Designing a nanobody against a Xanthomonas citri association-domain protein

A tryptophan, the only one in the target, sits on a strand in a site rich in aromatic side chains and valines. The target is the calcium/calmodulin-dependent protein kinase II association-domain-containing protein of Xanthomonas citri, and the binder is a nanobody. All structures and binding effects described here are computed, and none is measured.

Target sequence: MADLYAPDGVLLPTVSNEVRASREQIENYFEMFLTKKPQGVVNYRTVRVLDDDSAVDAGVYTFTLTDKAGNKSNVQARYTFVYEKRDGKWLIINHHSSAMPEVDTRAAVAKAK

Starting nanobody: EVQLQESGGGLVQAGGSLRLSCAASGSNFINLPAGWYRQAPGKQREVVAVIFFSGGTYYVDSVKGRFTISRDNAKNTVYLQMNSLKPEDTAVYYCNVQALGPLLSDEWGKGTLVTVSS

Modelled complex:
Amino acid sequence: MADLYAPDGVLLPTVSNEVRASREQIENYFEMFLTKKPQGVVNYRTVRVLDDDSAVDAGVYTFTLTDKAGNKSNVQARYTFVYEKRDGKWLIINHHSSAMPEVDTRAAVAKAK
Amino acid sequence: EVQLQESGGGLVQAGGSLRLSCAASGSNFINLPAGWYRQAPGKQREVVAVIFFSGGTYYVDSVKGRFTISRDNAKNTVYLQMNSLKPEDTAVYYCNVQALGPLLSDEWGKGTLVTVSS
């Protein structure tokens, strides 16, 4: 999981004030996040190739989470991934995930039903 | 939501050619790593070809020199040109767009059948 990140990659998670700027900090984040049995899909994305070794990917994804009781919930977030090619591999050097700040009550009610 | 639709499959004699197309709808997947996988009857799905962010490509050894992956960003479409087809190329061919993020699902097409007769 953390192998997707460069050793000096940075993760800014949606629901934590702590920026994860080391492989250990990123691993610790995913150790907690994986307890929620997350499964994610990208809703939409825009990718811009900056050069032969760099790209930026921004969009919205939705994670389905499962609590200990087996209840499922969805968390949608806006994201940015910055990728850099290192030793033939494309790695995440920066990942920002932020909450959806606007609430559309009609849309939220429809999804909950 | 991104949906991938393959086309261009069919029946062809050995030595012939086919061009597969994969068009995306619902979201822009231009520049994402995309590729073609195939599954022959009774076998596991295998990678055939991948095109990466900057246009670099990967091919499985059995198709090198015969197959070419390409993409047309204006049409949001990825292609697989298949030349010098052999009976062992017979399979259902699936388009894939890589998610490239932790815990995110790739996008897959429903598949298109390619049958190569001897």

Residues are numbered sequentially along each chain, without an antibody numbering scheme. Each variant is made from the best design so far and compared with it.

P102E replaces a proline in the nanobody's CDR3 loop that rests against target residues M1, L4, Y5, F30 and F81. The mutation is predicted to be strongly deleterious. No reliable bound arrangement emerges, probably because glutamate brings a charge into nonpolar surroundings and removes the ring that restrains the loop.

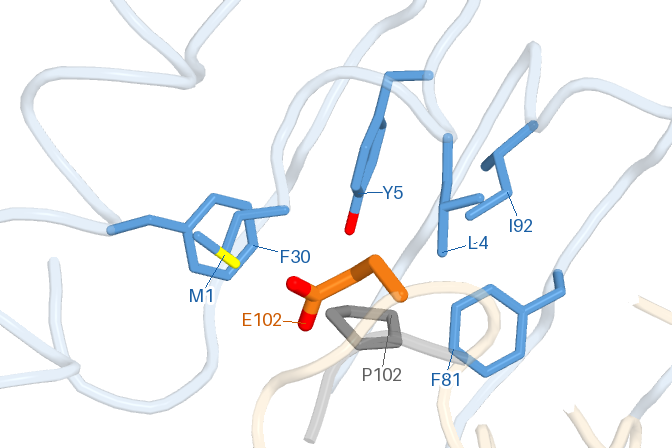
P102E near target M1, L4, Y5, F30 and F81, with the old side chain gray, the new one orange and target residues blue. The close-ups each come from a single predicted structure, whose polar contacts are dashed; the text goes by what most predictions agree on, which may be fewer bonds.

L100S shortens a CDR3 leucine that lies against target Y83. Binding is predicted to weaken. The serine's backbone hydrogen-bonds to Y83, but the packing is gone, which suggests that the bond does not repay the lost nonpolar contact.

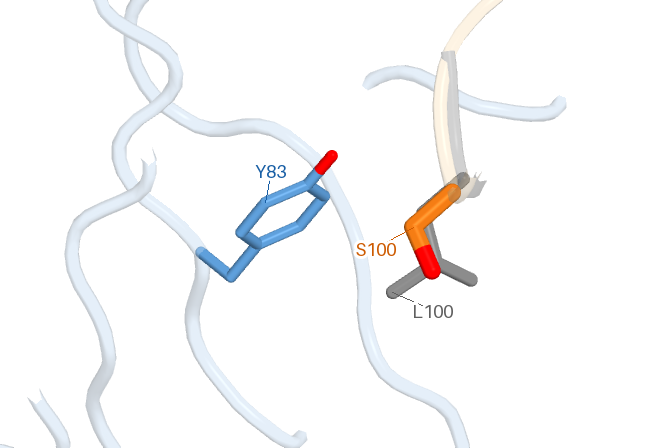
L100S beside target Y83.

In CDR2, F53 covers target V47, V49, A55, Y83 and W90, and F53V trades its ring for a small branched group. This is predicted to weaken binding greatly, and the nanobody cannot be placed with confidence. Valine is probably too short to span the patch.

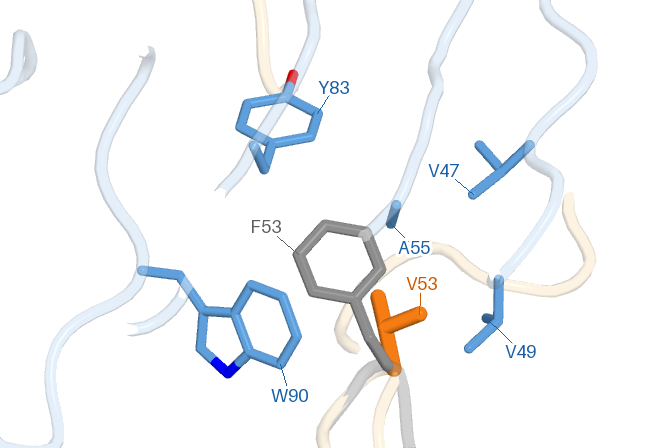
F53V overlaid on the earlier pose, with target V47, V49, A55, Y83 and W90.

N28I changes a CDR1 asparagine that only grazes target R45. The mutation is predicted to be neutral and is not kept. Isoleucine makes the same marginal contact, so the amide seems dispensable.

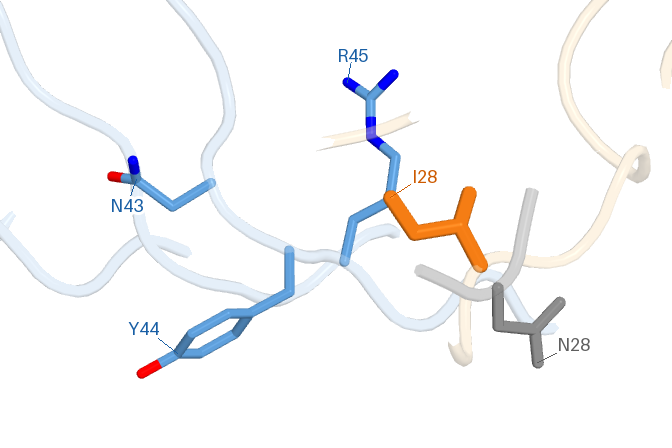
N28I near target N43, Y44 and R45.

N28D gives that same position, at the fringe of target R45, a negative charge. The predicted effect is strongly deleterious, leaving no dependable complex. The contacts do not explain this, although the tolerance of isoleucine points to the charge. A nearby arginine is no guarantee of a useful salt bridge.

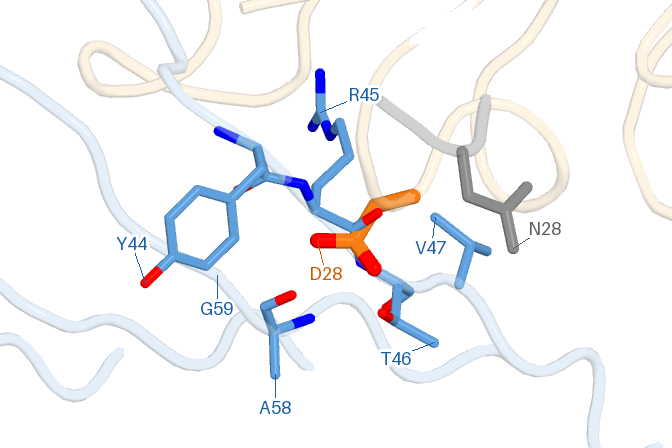
N28D overlaid on the earlier pose, with target Y44, R45, T46 and V47.

F53L puts leucine in place of the CDR2 ring that meets target V47, V49, A55, Y83 and W90. It is predicted to weaken binding. Only the W90 contact survives. The penalty is milder than with valine, perhaps because leucine reaches farther, but neither offers a broad, flat face.

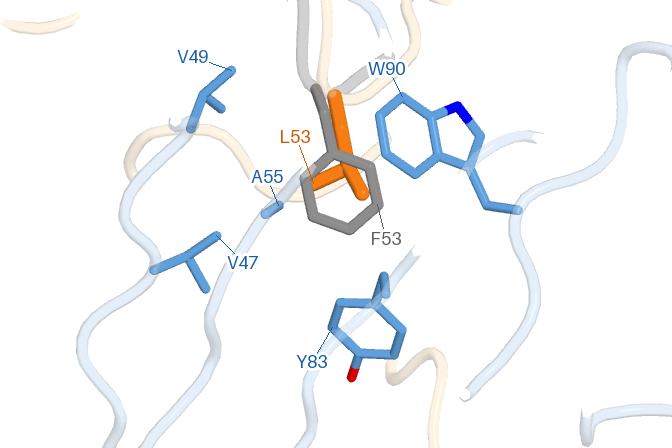
F53L among target V47, V49, A55, Y83 and W90.

A99L enlarges a CDR3 alanine whose backbone hydrogen-bonds to target R45. The change is predicted to be deleterious. Leucine merely brushes target V42 and R45, that bond disappears, and binder S105 loses a hydrogen bond to the backbone of target G40. The extra bulk may shift the loop out of position.

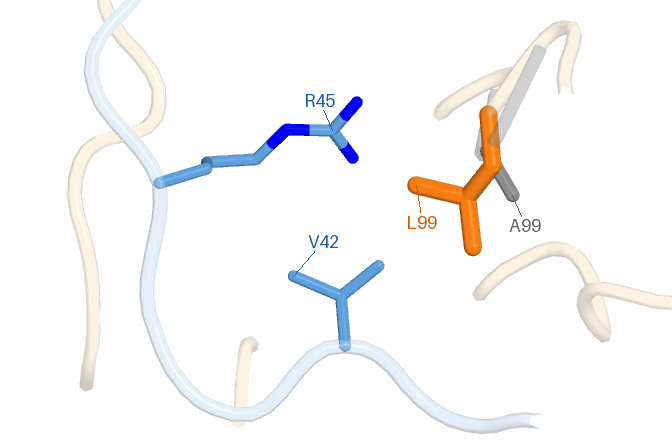
A99L beside target V42 and R45.

L103 of CDR3 nestles among target M1, F30, F33, L34, P38 and F63, and its backbone pairs with that of target G40. L103T is predicted to weaken binding sharply. No convincing binding mode remains, plausibly because threonine is too short and polar to fill this hydrophobic pocket.

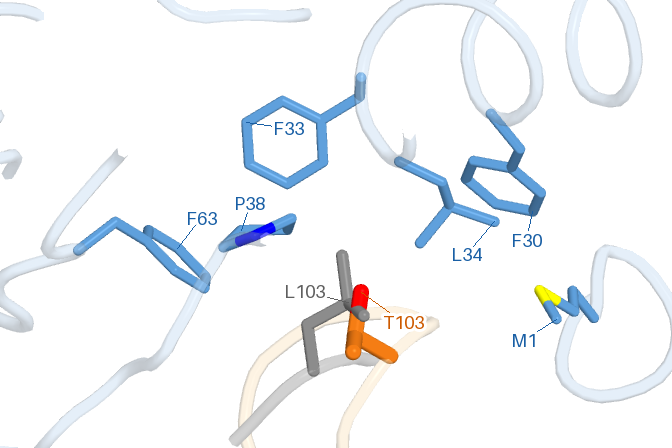
L103T among target M1, F30, F33, L34, P38 and F63.

L100W swaps the CDR3 leucine on target Y83 for tryptophan, a change predicted to be deleterious. The indole reaches target A55, Y83 and W90, and the backbone bonds to Y83. However, binder F53 loses target Y83, binder S54 loses target D52, and binder A99 loses its bond to target R45. The large ring appears to gain its contacts at its neighbours' expense.

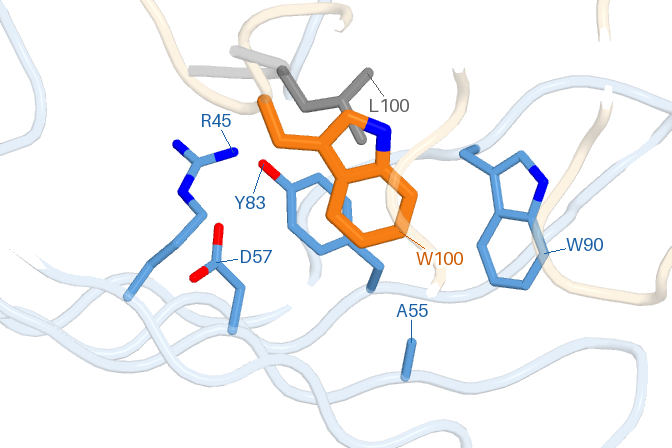
L100W near target R45, A55, Y83 and W90.

S27Y replaces a CDR1 serine that touches target Y44. The mutation is predicted to strengthen binding, and this variant becomes the best design so far. Tyrosine lies against both Y44 and R45 of the target, probably covering surface that serine cannot reach.

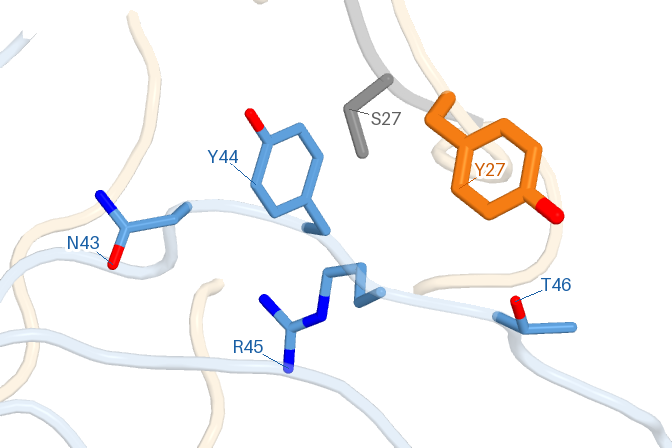
S27Y near target N43, Y44, R45 and T46.

F53Y adds a hydroxyl to the CDR2 ring, which now contacts target V47, A55, Y83 and W90. It is predicted to be strongly deleterious, and the bound position becomes uncertain. The patch may have neither room nor a hydrogen-bond partner for a polar tip.

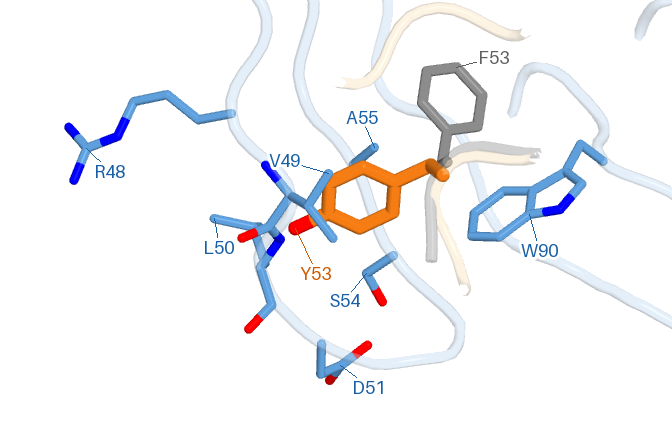
F53Y overlaid on the earlier pose, with target V49, D51, A55 and W90.

L100M alters the CDR3 leucine, which in the best design so far both touches target Y83 and hydrogen-bonds to it through the backbone. The mutation is predicted to be beneficial and is carried forward with S27Y. Methionine makes the same contacts, so they do not explain the gain. Its flexible, unbranched chain may fit a space that serine underfills and tryptophan crowds.

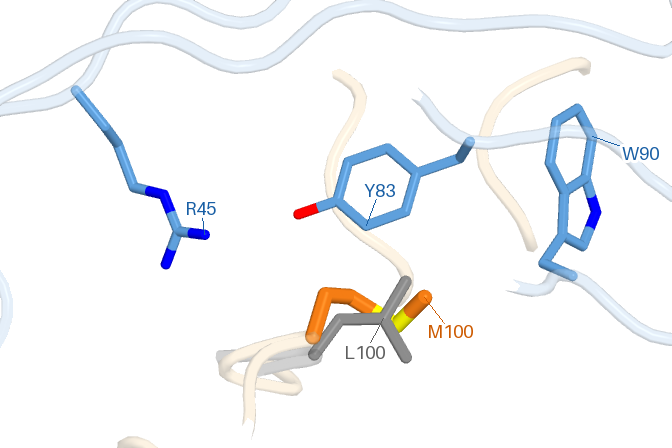
L100M near target R45, Y83 and W90.

L103P replaces the CDR3 leucine that sits among target M1, F30, F33, L34, P38 and F63 and bonds to the backbone of G40. Binding is predicted to weaken severely, with no reliable complex. Like threonine, proline probably underfills the pocket, and its constrained backbone, which lacks an amide hydrogen, may also disturb the pairing with G40.

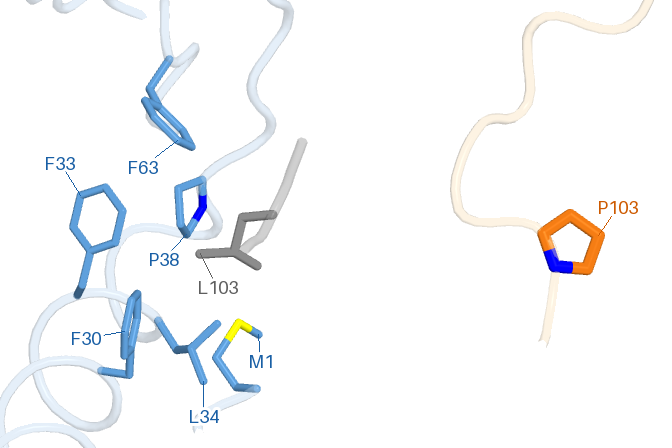
L103P overlaid on the earlier pose, with target M1, F30, F33, L34, P38 and F63.

F52I removes a CDR2 ring that leans on target W90. The mutation is predicted to be deleterious. Isoleucine scarcely reaches the tryptophan, and binder S54 loses its hydrogen bond to the backbone of target D52. The aromatic contact may help hold the loop in place.

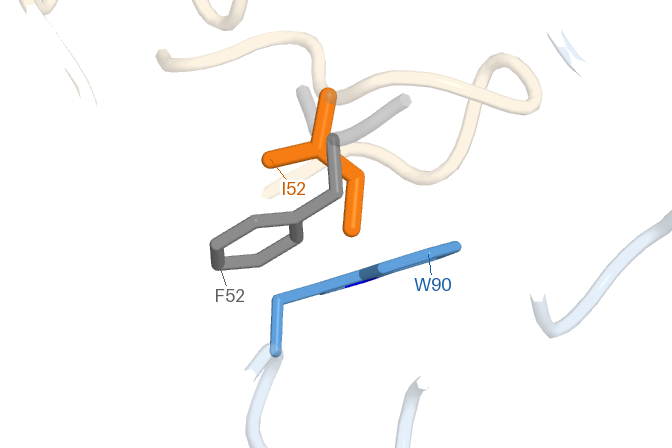
F52I beside target W90.

P102S substitutes serine for the CDR3 proline set among target M1, L4, Y5, F30 and F81. This is predicted to weaken binding greatly, and no trustworthy placement is found. Since uncharged serine fares poorly too, charge is probably not the whole problem with glutamate. Both give up proline's nonpolar ring and its backbone constraint.

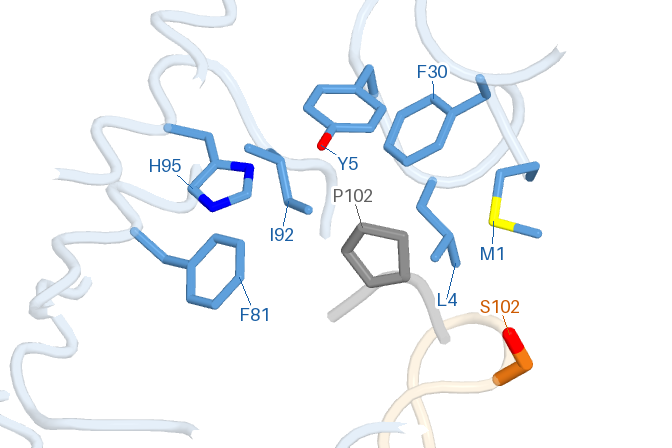
P102S overlaid on the earlier pose, with target M1, L4, Y5, F30 and F81.

L32R exchanges a CDR1 leucine lying on target R45 and V47 for arginine. The predicted effect is strongly deleterious, and the nanobody has no well-defined bound position. A likely reason is that the new positive charge faces target R45 while the nonpolar contact with V47 is sacrificed.

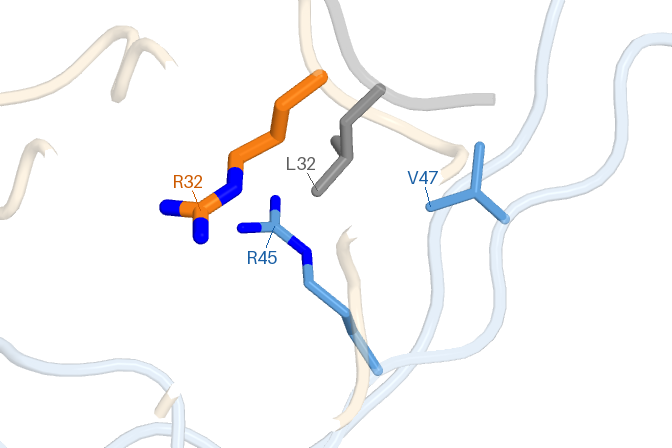
L32R overlaid on the earlier pose, with target R45 and V47.

In CDR1, N31 hydrogen-bonds to the backbone of target V47 and touches V47 and V49. N31I is predicted to weaken binding greatly. Isoleucine contacts target V47, A55 and Y83, but its side chain cannot make that bond. Although binder F53 gains target V49, binder L32 loses target V47 and binder M100 loses its backbone bond to target Y83. The amide probably helps align the loops on the target.

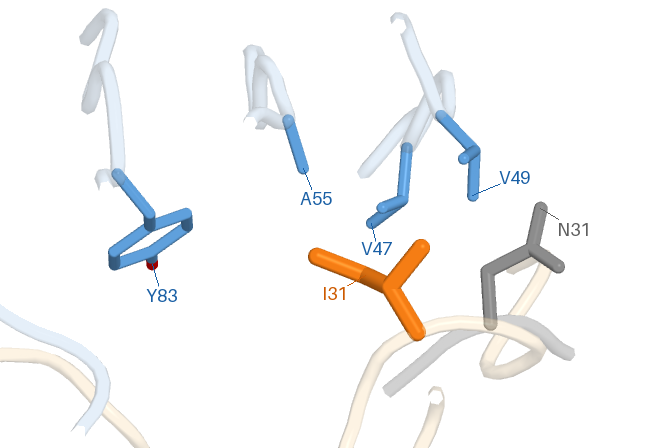
N31I among target V47, V49, A55 and Y83.

N31F puts a ring in place of the same asparagine, which meets target V47 and V49. It too is predicted to be strongly deleterious. Phenylalanine reaches target V47, A55, Y83 and W90, and binder M100 gains W90, but binder L32 and F53 lose target V47, and binder F52 loses target W90. Both substitutions suggest that added hydrophobic contact cannot make up for the asparagine's hydrogen bond.

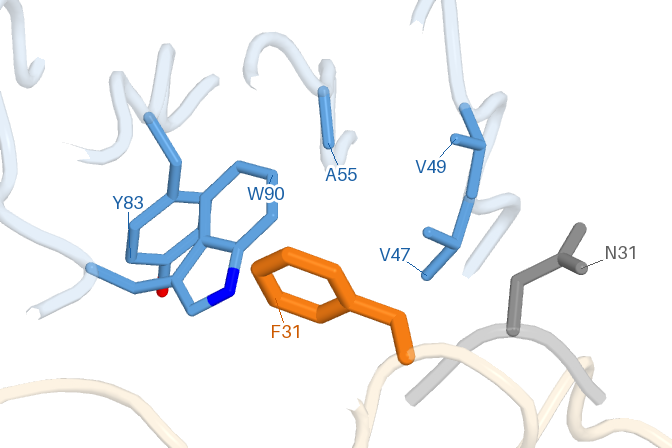
N31F among target V47, V49, A55, Y83 and W90.

The best design overall carries S27Y and L100M. It is predicted to bind far better than the starting nanobody, and its interface is modelled with moderate confidence.

Final nanobody: EVQLQESGGGLVQAGGSLRLSCAASGYNFINLPAGWYRQAPGKQREVVAVIFFSGGTYYVDSVKGRFTISRDNAKNTVYLQMNSLKPEDTAVYYCNVQAMGPLLSDEWGKGTLVTVSS

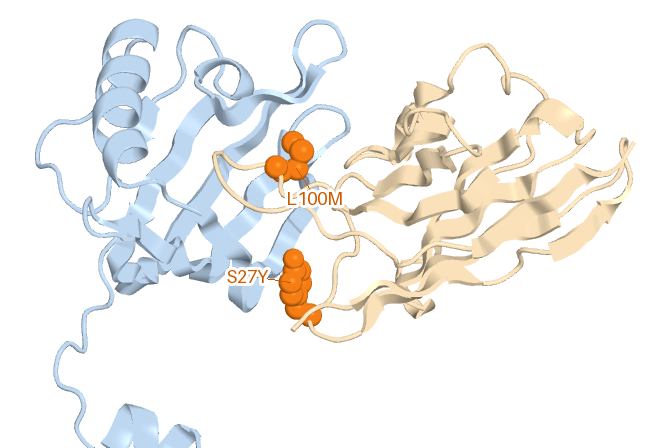
The final complex, with the target pale blue, the nanobody pale orange and the side chains from S27Y and L100M as orange spheres.

For this target, the predictions favor a binder with closely fitted nonpolar side chains in two areas. In CDR3, proline at 102 and leucine at 103 occupy the hydrophobic pocket around target F30. Binder L104 adds packing and S105 hydrogen-bonds to target G40, though neither is varied here. In CDR2, phenylalanines at 52 and 53 cover target W90 and its surroundings. Along the strand bearing target R45 and V47, the binder does best with the amide of N31, a nonpolar L32 and a small A99. The predicted gains come from tyrosine at 27, which rests on target R45 in the final model, and a flexible, medium-sized methionine at 100 against target Y83.

The predictions disfavor polar replacements at binder positions 102 and 103, proline at 103, aliphatic side chains at 52 and 53, and even an added hydroxyl at 53. They also argue against a negative charge at 28, a positive charge at 32, extra bulk at 99 and a small polar residue at 100. Hydrophobic replacements at 31 and tryptophan at 100 touch more of the target yet are predicted to weaken binding, so a new contact should be weighed against those its neighbours lose.